# Reading a minibinder interface on ribose 5-phosphate isomerase B

The target is a bacterial ribose 5-phosphate isomerase B, and the binder is a helical miniprotein of 64 residues.

Target sequence: MIALGSDHAGYEYKELLKKHLDALGKPYQDFGTASPDSVDYPDVGHTVSKSVASGKCLRGILICGTGIGMSIVANKHSGIRAAVCESTASAKLSREHNDANILCLGARITPWETAKEIVDTFLTTPFSGGERHMNRIQKIHSLTGL

Starting design: SFSLAEQYMAYRLDILERRLPEERVRARRAARELREGIEAGKYSPKEAMRRVKEVYAKIEPLAL

Structure prediction before any mutation:
């Protein structure tokens, strides 16, 4: 199960992403926003992050204007590793090295065709399982208590 | 005590088990049994890492 969320700036991208995931046969849950009307991104960001943290959804995708605000919100949640990705290279590395579980996209930064490729890379790239990466990830959580 | 990597491996397997559909009984059991073995010190760190990679590669796609 993939959790999806956006503010108004990301609304169109989220609706395009739902069509893309439907075509791929990948199940998702849409946590909003439900319209292009202005909303505060932390509300949806919090809800998606809780869904991933609780184990309801394995991955989350959060979309706002730049992706940065959503990543700040998500990274306040225990067990969450959110990454802003502007390329397939950063999406791949966020998975391979950081075991990222939430992808953040900027709808005002990244063209849709690139964003689609970033999502595909994020959803299909496994974590490498390297010992040094696991040690560092564990330190992120232990040092912050999150 | 456990190494940091072993702590993370056990944590990942717990999460994987919880995110697998309830009907995936064999997959959930595989994740749980490996986690319990790691927590009990059953494997060398290198063997634990190998087993976790195998379980994740086979089973994580079922949780998506």
């Amino acid at each position: 199960m993939i959790a999806l969320g956006s503010d108004h700036a990301g609304y169109e991208y989220k609706e395009l992403l739902k069509k893309h995931l439907d075509a791929l046969g990948k199940p998702y849950q849409d946590f909003g926003t439900a319209s292009p009307d202005s909303v505060d991104y932390p509300d949806v960001g919090h809800t998606v992050s809780k869904s991933v943290a609780s184990g309801k959804c394995l991955r989350g995708i959060l979309i706002c204007g730049t992706g940065i605000g959503m990543s700040i919100v998500a990274n306040k949640h225990s067990g969450i590793r959110a990454a802003v990705c502007e390329s397939t290279a950063s999406a791949k590395l966020s998975r391979e090295h950081n075991d990222a579980n939430i992808l953040c996209l900027g709808a005002r930064i990244t063209p849709w065709e690139t964003a689609k490729e970033i999502v595909d890379t994020f959803l299909t790239t496994p974590f490498s399982g390297g010992e040094r990466h696991m040690n560092r990830i564990q330190k992120i959580h232990s040092l912050t208590g999150l | 005590s456990f190494s940091l990597a072993e702590q993370y491996m056990a944590y990942r397997l717990d999460i994987l088990e919880r995110r697998l559909p309830e009907e995936r009984v064999r997959a959930r059991r595989a994740a749980r049994e490996l986690r319990e073995g790691i927590e009990a010190g059953k494997y060398s760190p290198k063997e634990a890492m190998r087993r976790v990679k195998e379980v994740y590669a086979k089973i994580e796609p079922l949780a998506l």

The binder rests on the target through helices 1 and 3. On helix 1, Leu4, Ala5, Gln7, Tyr8 and Met9 lie against a helical stretch of the target from Met134 to Lys139. The binder's Tyr8 and Arg12 both reach target Asp99, while its Arg19 meets the target loop around Gly55. From helix 3, Met49 touches target Glu131 and Met134, and Glu60 pairs with target Arg59 and Arg95.

All structures and binding effects here are computed, and would need confirming by experiment. Each variant is built on the running best, initially the starting design, and compared with it.

## 1. Lys53Tyr

Lys53, on binder helix 3, only grazes target Ser128. This mutation exchanges its flexible, charged side chain for an aromatic one.

Here Lys53Tyr lowers predicted binding. The variant cannot be placed on the target reliably, so its contacts are unknown. A stiff ring may be harder to accommodate beside this target loop, and lysine stays.

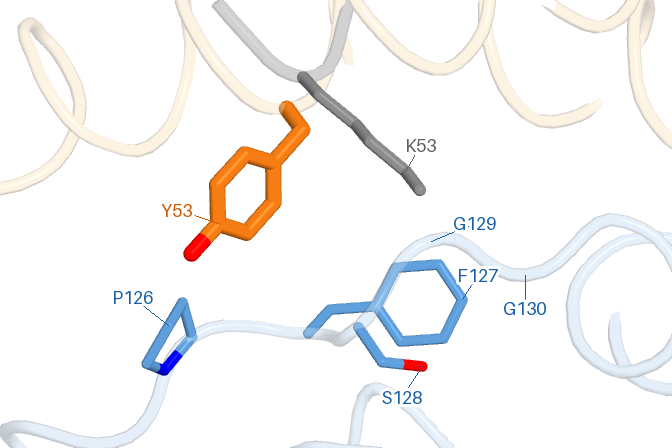
Lys53Tyr beside target residues Pro126 to Gly130, with the old side chain in gray, the new one in orange and the target's residues in blue. These views use one predicted model apiece and draw its polar contacts as dashes; some don't hold up in repeat predictions, and the text doesn't count them.

## 2. Arg12Glu

Arg12, on binder helix 1, forms a salt bridge with target Asp99 and leans against target Phe127. Glutamate reverses its charge.

Binding to the target under Arg12Glu is predicted to be impaired, and the mutation is dropped. No dependable bound structure emerges, but the likely cause is that an attraction to target Asp99 becomes a repulsion between carboxylates.

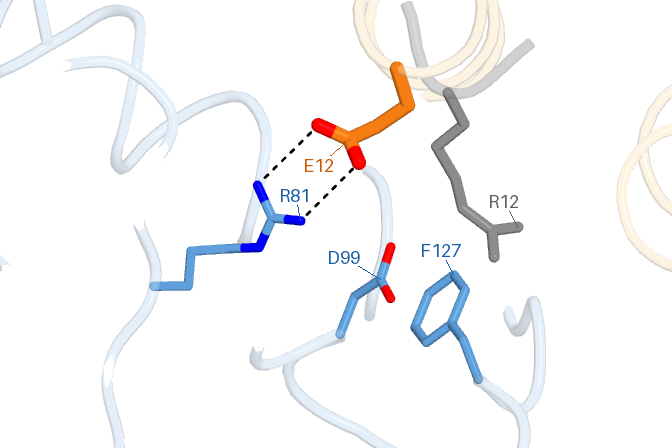
Arg12Glu with target Arg81, Asp99 and Phe127.

## 3. Met9Gln/Arg12Met/Arg19Lys/Ala63Lys

On binder helix 1, Met9 touches target Met134 and Arg12 pairs with target Asp99, while Arg19 hydrogen-bonds to the backbone of target Val52 and Cys57. Ala63, on helix 3, shares a backbone hydrogen bond with target Met1.

Next to the running best, this variant is predicted to bind the target far worse, and none of its mutations is kept. Its position on the target is uncertain. Losing the salt bridge and making a greasy contact polar could both hurt, but the effects cannot be separated.

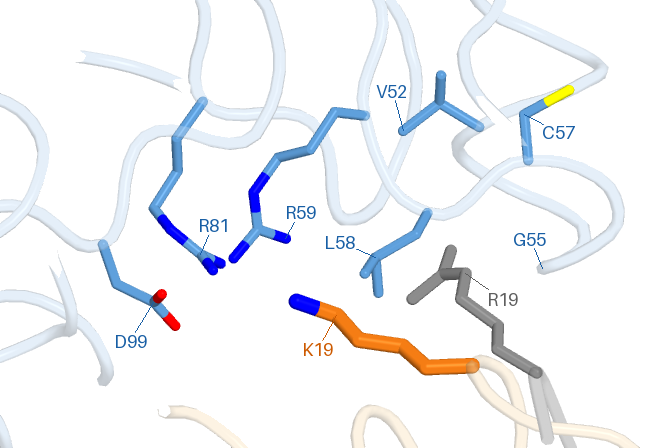
Arg19Lys with target residues including Val52, Gly55, Cys57 and Leu58.

## 4. Gln7Thr

Gln7, on binder helix 1, lies against target Gln138. Threonine is also polar, but shorter and branched.

Following Gln7Thr, the modelled complex is about equally stable. Threonine still reaches target Gln138, which suggests that this contact does not need glutamine's length. With nothing gained, the running best keeps Gln7.

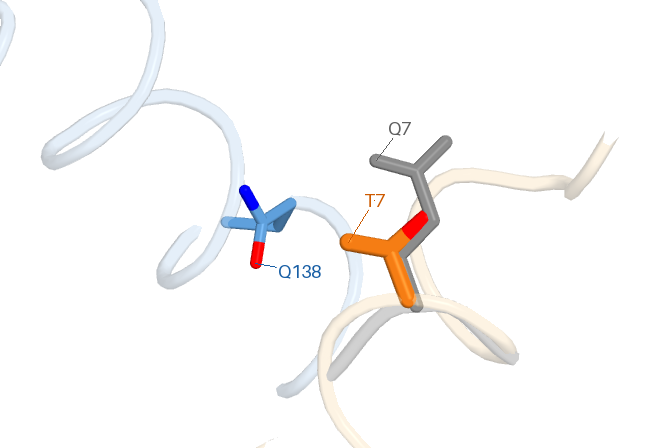
Gln7Thr next to target Gln138.

## 5. Tyr8Trp

The binder's Tyr8 does double duty on helix 1, hydrogen-bonding to target Arg81 and Asp99 while nestling against target Met134 and Ile137. Tryptophan offers a larger aromatic ring system.

What Tyr8Trp does to predicted binding is weaken it sharply, leaving no trustworthy bound arrangement. Tryptophan lacks the hydroxyl and has a different outline, so it probably cannot satisfy the polar and nonpolar neighbours together. Tyrosine stays.

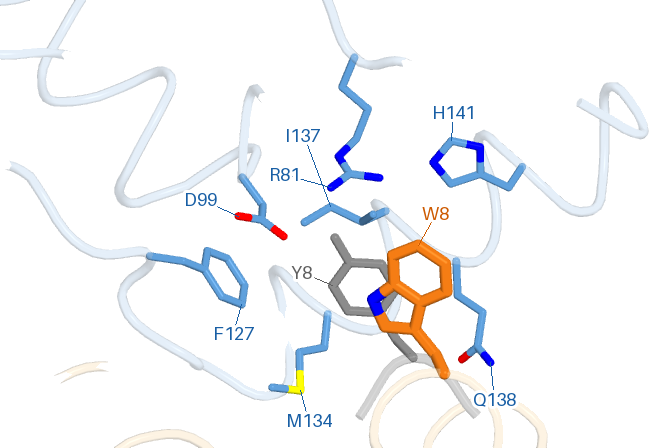
Tyr8Trp among target residues including Arg81, Asp99, Met134 and Ile137.

## 6. Leu4Pro

Leu4 sits near the beginning of binder helix 1, touching target Asn135, Gln138 and Lys139.

Here Leu4Pro keeps predicted binding roughly steady. Proline retains target Asn135 and Gln138 but misses Lys139, while the binder's Tyr8 and Arg19 pick up extra contacts. Proline is often tolerated in a helix's first turn, where its missing backbone NH costs little, and that may apply here. The running best keeps leucine.

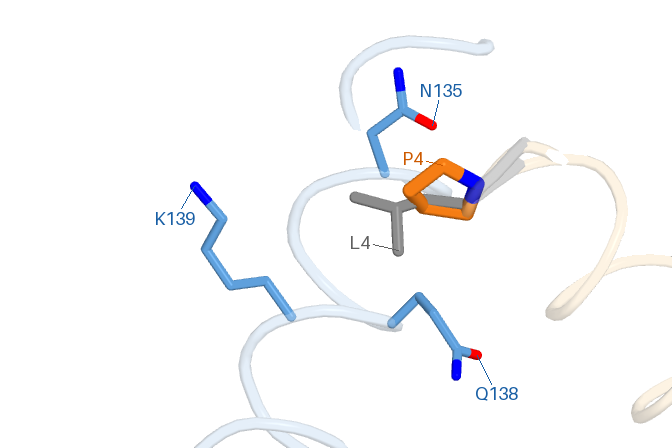
Leu4Pro with target Asn135, Gln138 and Lys139.

## 7. Arg19Asn/Met49Gln/Glu60Lys/Ala63Arg

The binder's Arg19 lies along target Gly55 and Leu58. On helix 3, Met49 touches target Glu131 and Met134, Glu60 forms salt bridges with target Arg59 and Arg95, and Ala63 bonds to the backbone of target Met1.

Computed binding under these four mutations is impaired, and they are set aside. The new contacts cannot be read with confidence. A lysine facing the target's arginines is a plausible liability, although this variant does not isolate it.

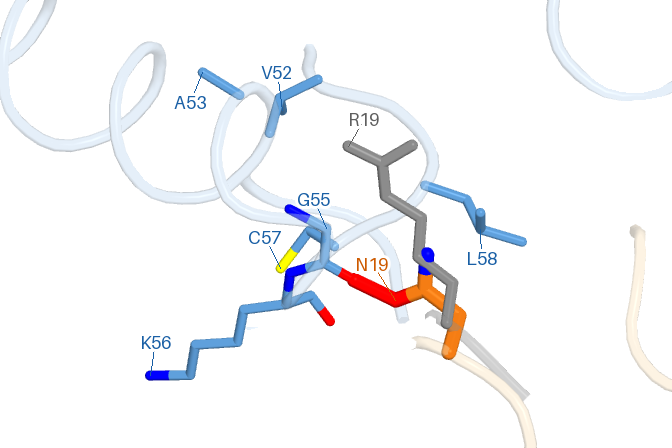
Arg19Asn with target residues including Val52, Gly55, Cys57 and Leu58.

## 8. Pro45Leu

Pro45, on binder helix 3, has no consistent contact with the target. Leucine gives it a longer nonpolar side chain.

Next to the running best, the Pro45Leu variant is predicted to bind far better, and it becomes the new running best. Leu45 rests against target Glu131. Elsewhere, binder Tyr8 gains contact with target Phe127, and binder Met49 with target Gly130. Even a charged residue such as glutamate has a hydrocarbon stem, and leucine may extend the interface by covering it. Removing proline could also let the helix settle differently.

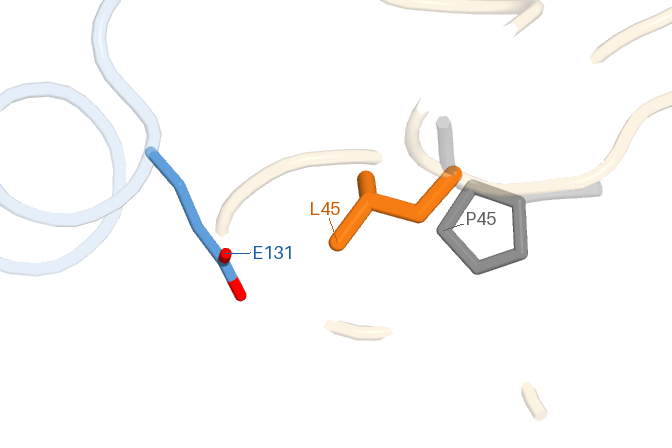
Pro45Leu beside target Glu131.

## 9. Glu60Met

Glu60, on binder helix 3, touches target Leu58 as well as pairing with target Arg59 and Arg95. Methionine has a similar reach but no charge.

Following Glu60Met, the complex is predicted to be less stable. Met60 still meets target Leu58, but the salt bridges disappear, as does the bond from binder Arg19 to target Val52. Nonpolar contact apparently cannot replace the charge pairing, so glutamate stays.

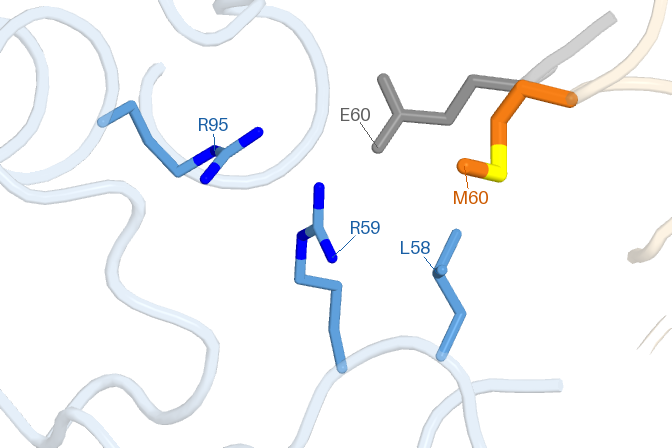
Glu60Met with target Leu58, Arg59 and Arg95.

## 10. Leu4His

This mutation puts a polar ring in place of binder Leu4, which lies against target Asn135, Gln138 and Lys139.

Leu4His is expected to weaken binding, and is not carried forward. Histidine touches the same target residues, so the contacts do not explain the loss. Since proline was tolerated, the site may prefer an aliphatic side chain.

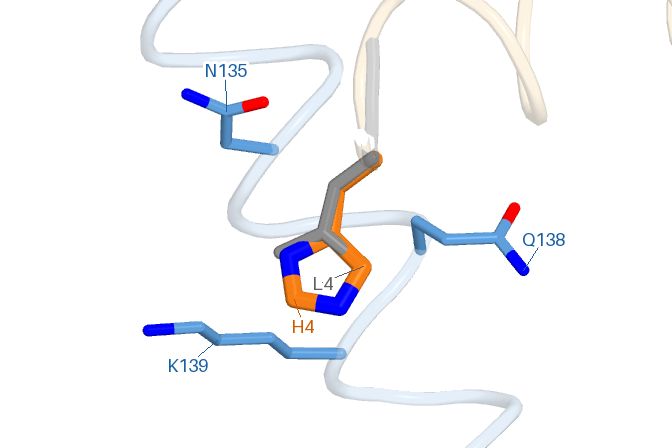
Leu4His with target Asn135, Gln138 and Lys139.

## 11. Arg19Ala

In the running best, Arg19 on helix 1 hydrogen-bonds to the backbone of target Val52 and touches target Gly55 and Leu58. Alanine trims it to a methyl group.

Here Arg19Ala raises predicted binding greatly, and the variant takes over as the running best. Ala19 keeps the contact with target Leu58, and its own backbone now hydrogen-bonds to that of target Gly55. Other binder residues join in: Tyr11 bonds to the backbone of target Gly79, Arg18 touches target Gly55, and Leu64 reaches target Arg59, although Met49 lets go of target Gly130.

The long arginine probably held the surfaces apart. A side chain can make respectable contacts of its own while preventing better ones around it.

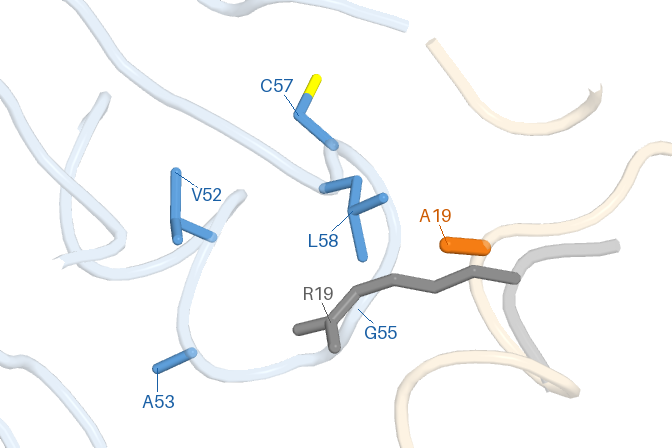
Arg19Ala with target Val52, Ala53, Gly55, Cys57 and Leu58.

## 12. Leu4Tyr/Lys53Ser/Glu60Phe/Ala63His

These mutations span the interface. Binder Leu4 meets the target helix around Gln138, Lys53 brushes target Ser128, Glu60 pairs with target Arg59 and Arg95, and Ala63 bonds to the backbone of target Met1.

Binding under this combination is predicted to be severely impaired, and the running best is unchanged. No reliable placement is found. Losing the charge at binder position 60 is a reasonable suspect given Glu60Met, but the other mutations may contribute.

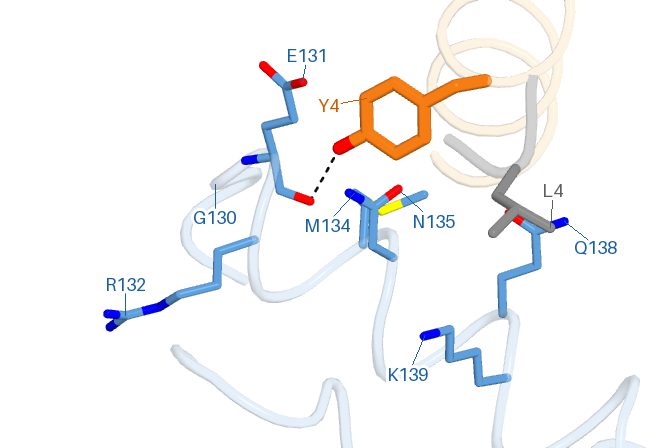
Leu4Tyr with target residues including Asn135, Gln138 and Lys139.

## 13. Glu60Val

Binder Glu60, which touches target Leu58 and bridges to target Arg59 and Arg95, now changes alone to a short, branched, nonpolar residue.

Next to the running best, the Glu60Val variant is computed to bind far worse. Valine forms no salt bridges and hardly reaches target Leu58. Binder Tyr8 loses target Phe127 and binder Tyr11 loses target Gly79, though Met49 regains target Gly130. Methionine gave up the charge, whereas valine gives up both charge and reach, which may explain the larger drop. Glutamate is retained.

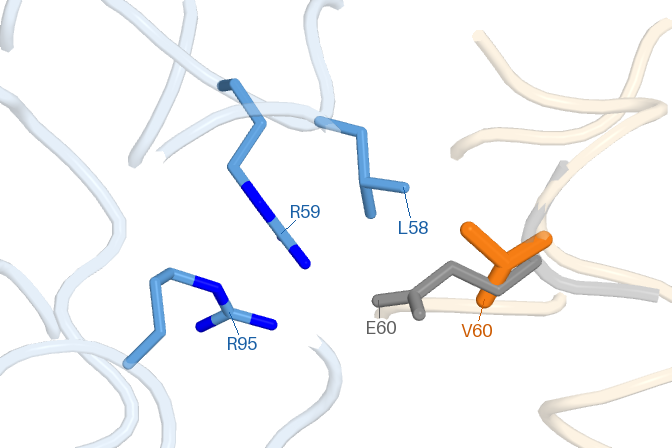
Glu60Val with target Leu58, Arg59 and Arg95.

## 14. Glu22Pro

Glu22 lies in the binder loop after helix 1 and makes no lasting contact with the target. Proline restricts the backbone there.

Following Glu22Pro, the predicted complex is about as stable as before. Pro22 also stays clear of the target, and binder Tyr8 loses its contact with target Phe127 at no evident cost. The loop seems to accept proline, but the running best does not change.

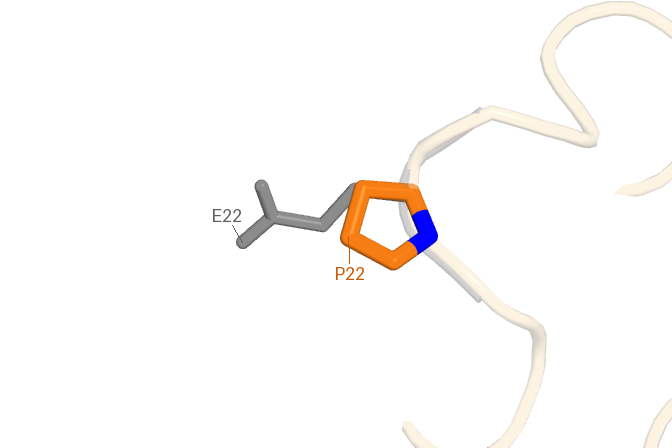
Glu22Pro, with no target residue near enough to be drawn.

## 15. Phe2Leu/Ala19Ser/Glu22Pro/Ile59Tyr

Of these binder residues, only Ala19 steadily engages the target, at Gly55 and Leu58. Phe2 is near the binder's N terminus, Glu22 is in the loop and Ile59 is on helix 3.

What these mutations do to predicted binding is strengthen it, and all four enter the running best. Ser19 hydrogen-bonds to the backbone of target Gly55 and touches target Leu58. The other three new residues make no regular target contact, and binder Tyr8 again loses target Phe127.

Serine may suit the site by being small and polar, but the others could act through the binder's own fold. Glu22Pro alone made little difference, and no single mutation can be credited.

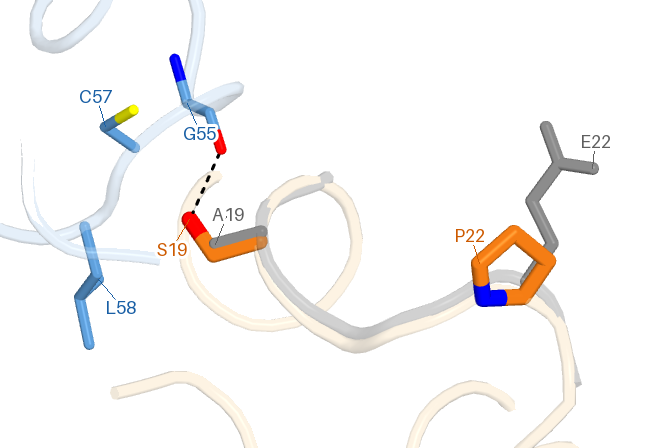
Ala19Ser and Glu22Pro with target Gly55, Cys57 and Leu58.

## 16. Leu64Ile

Leu64, the binder's C-terminal residue, lies against target Leu58 and Arg59. Isoleucine is the same size but branches closer to the backbone.

Here Leu64Ile leaves predicted binding about level. Ile64 keeps target Leu58 and trades target Arg59 for target Ile2, apparently an even exchange. The running best retains leucine.

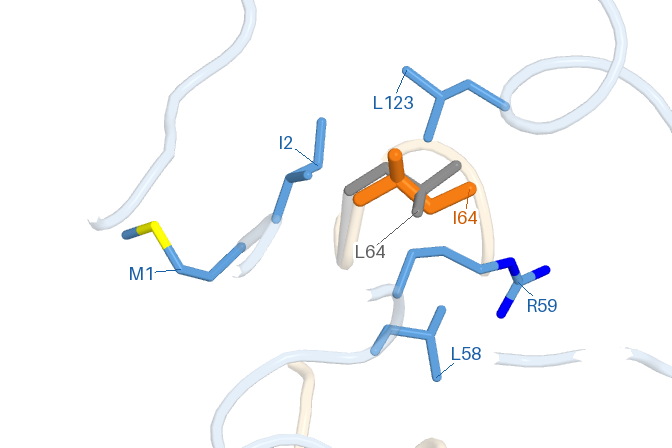
Leu64Ile with target Met1, Ile2, Leu58, Arg59 and Leu123.

## 17. Ser19Gln

Binder Ser19 bonds to the backbone of target Gly55 and touches target Leu58. Glutamine keeps the position polar but lengthens it.

Binding to the target under Ser19Gln is predicted to be impaired, so serine stays. Gln19 touches target Gly55 and Leu58 without the hydrogen bond. Binder Tyr11 loses its bond to target Gly79, Glu60 its salt bridge to target Arg95, and Leu64 its contact with target Arg59, although Tyr8 recovers target Phe127. This partly reverses the changes seen with Arg19Ala, supporting the idea that a long side chain here props the interface open.

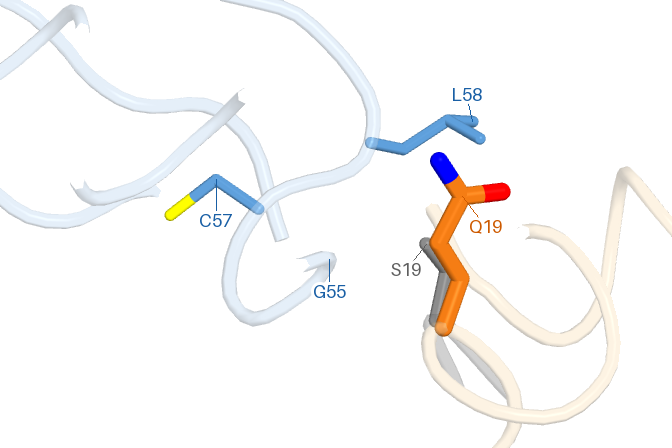
Ser19Gln with target Gly55, Cys57 and Leu58.

## The best design overall

Variant 15 ranks highest, with predicted binding far better than that of the starting design and a confidently modelled interface. Relative to the start, it carries Phe2Leu/Arg19Ser/Glu22Pro/Pro45Leu/Ile59Tyr.

Final sequence: SLSLAEQYMAYRLDILERSLPPERVRARRAARELREGIEAGKYSLKEAMRRVKEVYAKYEPLAL

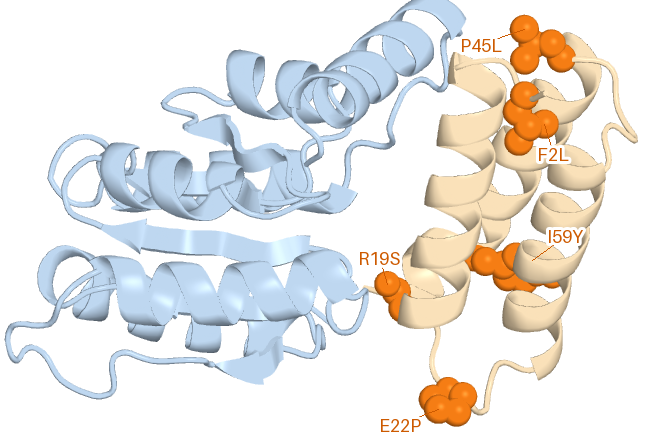
The whole final complex, with the target in pale blue, the binder in pale orange and the side chains that differ from the start as orange spheres.

## What this target wants from a binder

The predictions favor a binder with well-matched polar anchors. These are tyrosine at position 8 for target Arg81 and Asp99, arginine at 12 for target Asp99, and glutamate at 60 for target Arg59 and Arg95. Around them, the best model has nonpolar side chains, with binder Ala5, Met9 and Met49 gathered at target Met134 and Leu45 against target Glu131. Of those, only Leu45 has its benefit shown by a single mutation.

At binder position 19, the predictions favor a small residue, alanine or serine, which appears to let helix 1 approach target Gly55 and Leu58. There is more freedom elsewhere on the binder, where proline at 4, threonine at 7 and isoleucine at 64 each change predicted binding little.

The binder changes that the predictions argue against are tryptophan at 8, a negative charge at 12, a long side chain at 19 and loss of the carboxylate at 60, along with histidine at 4 and tyrosine at 53.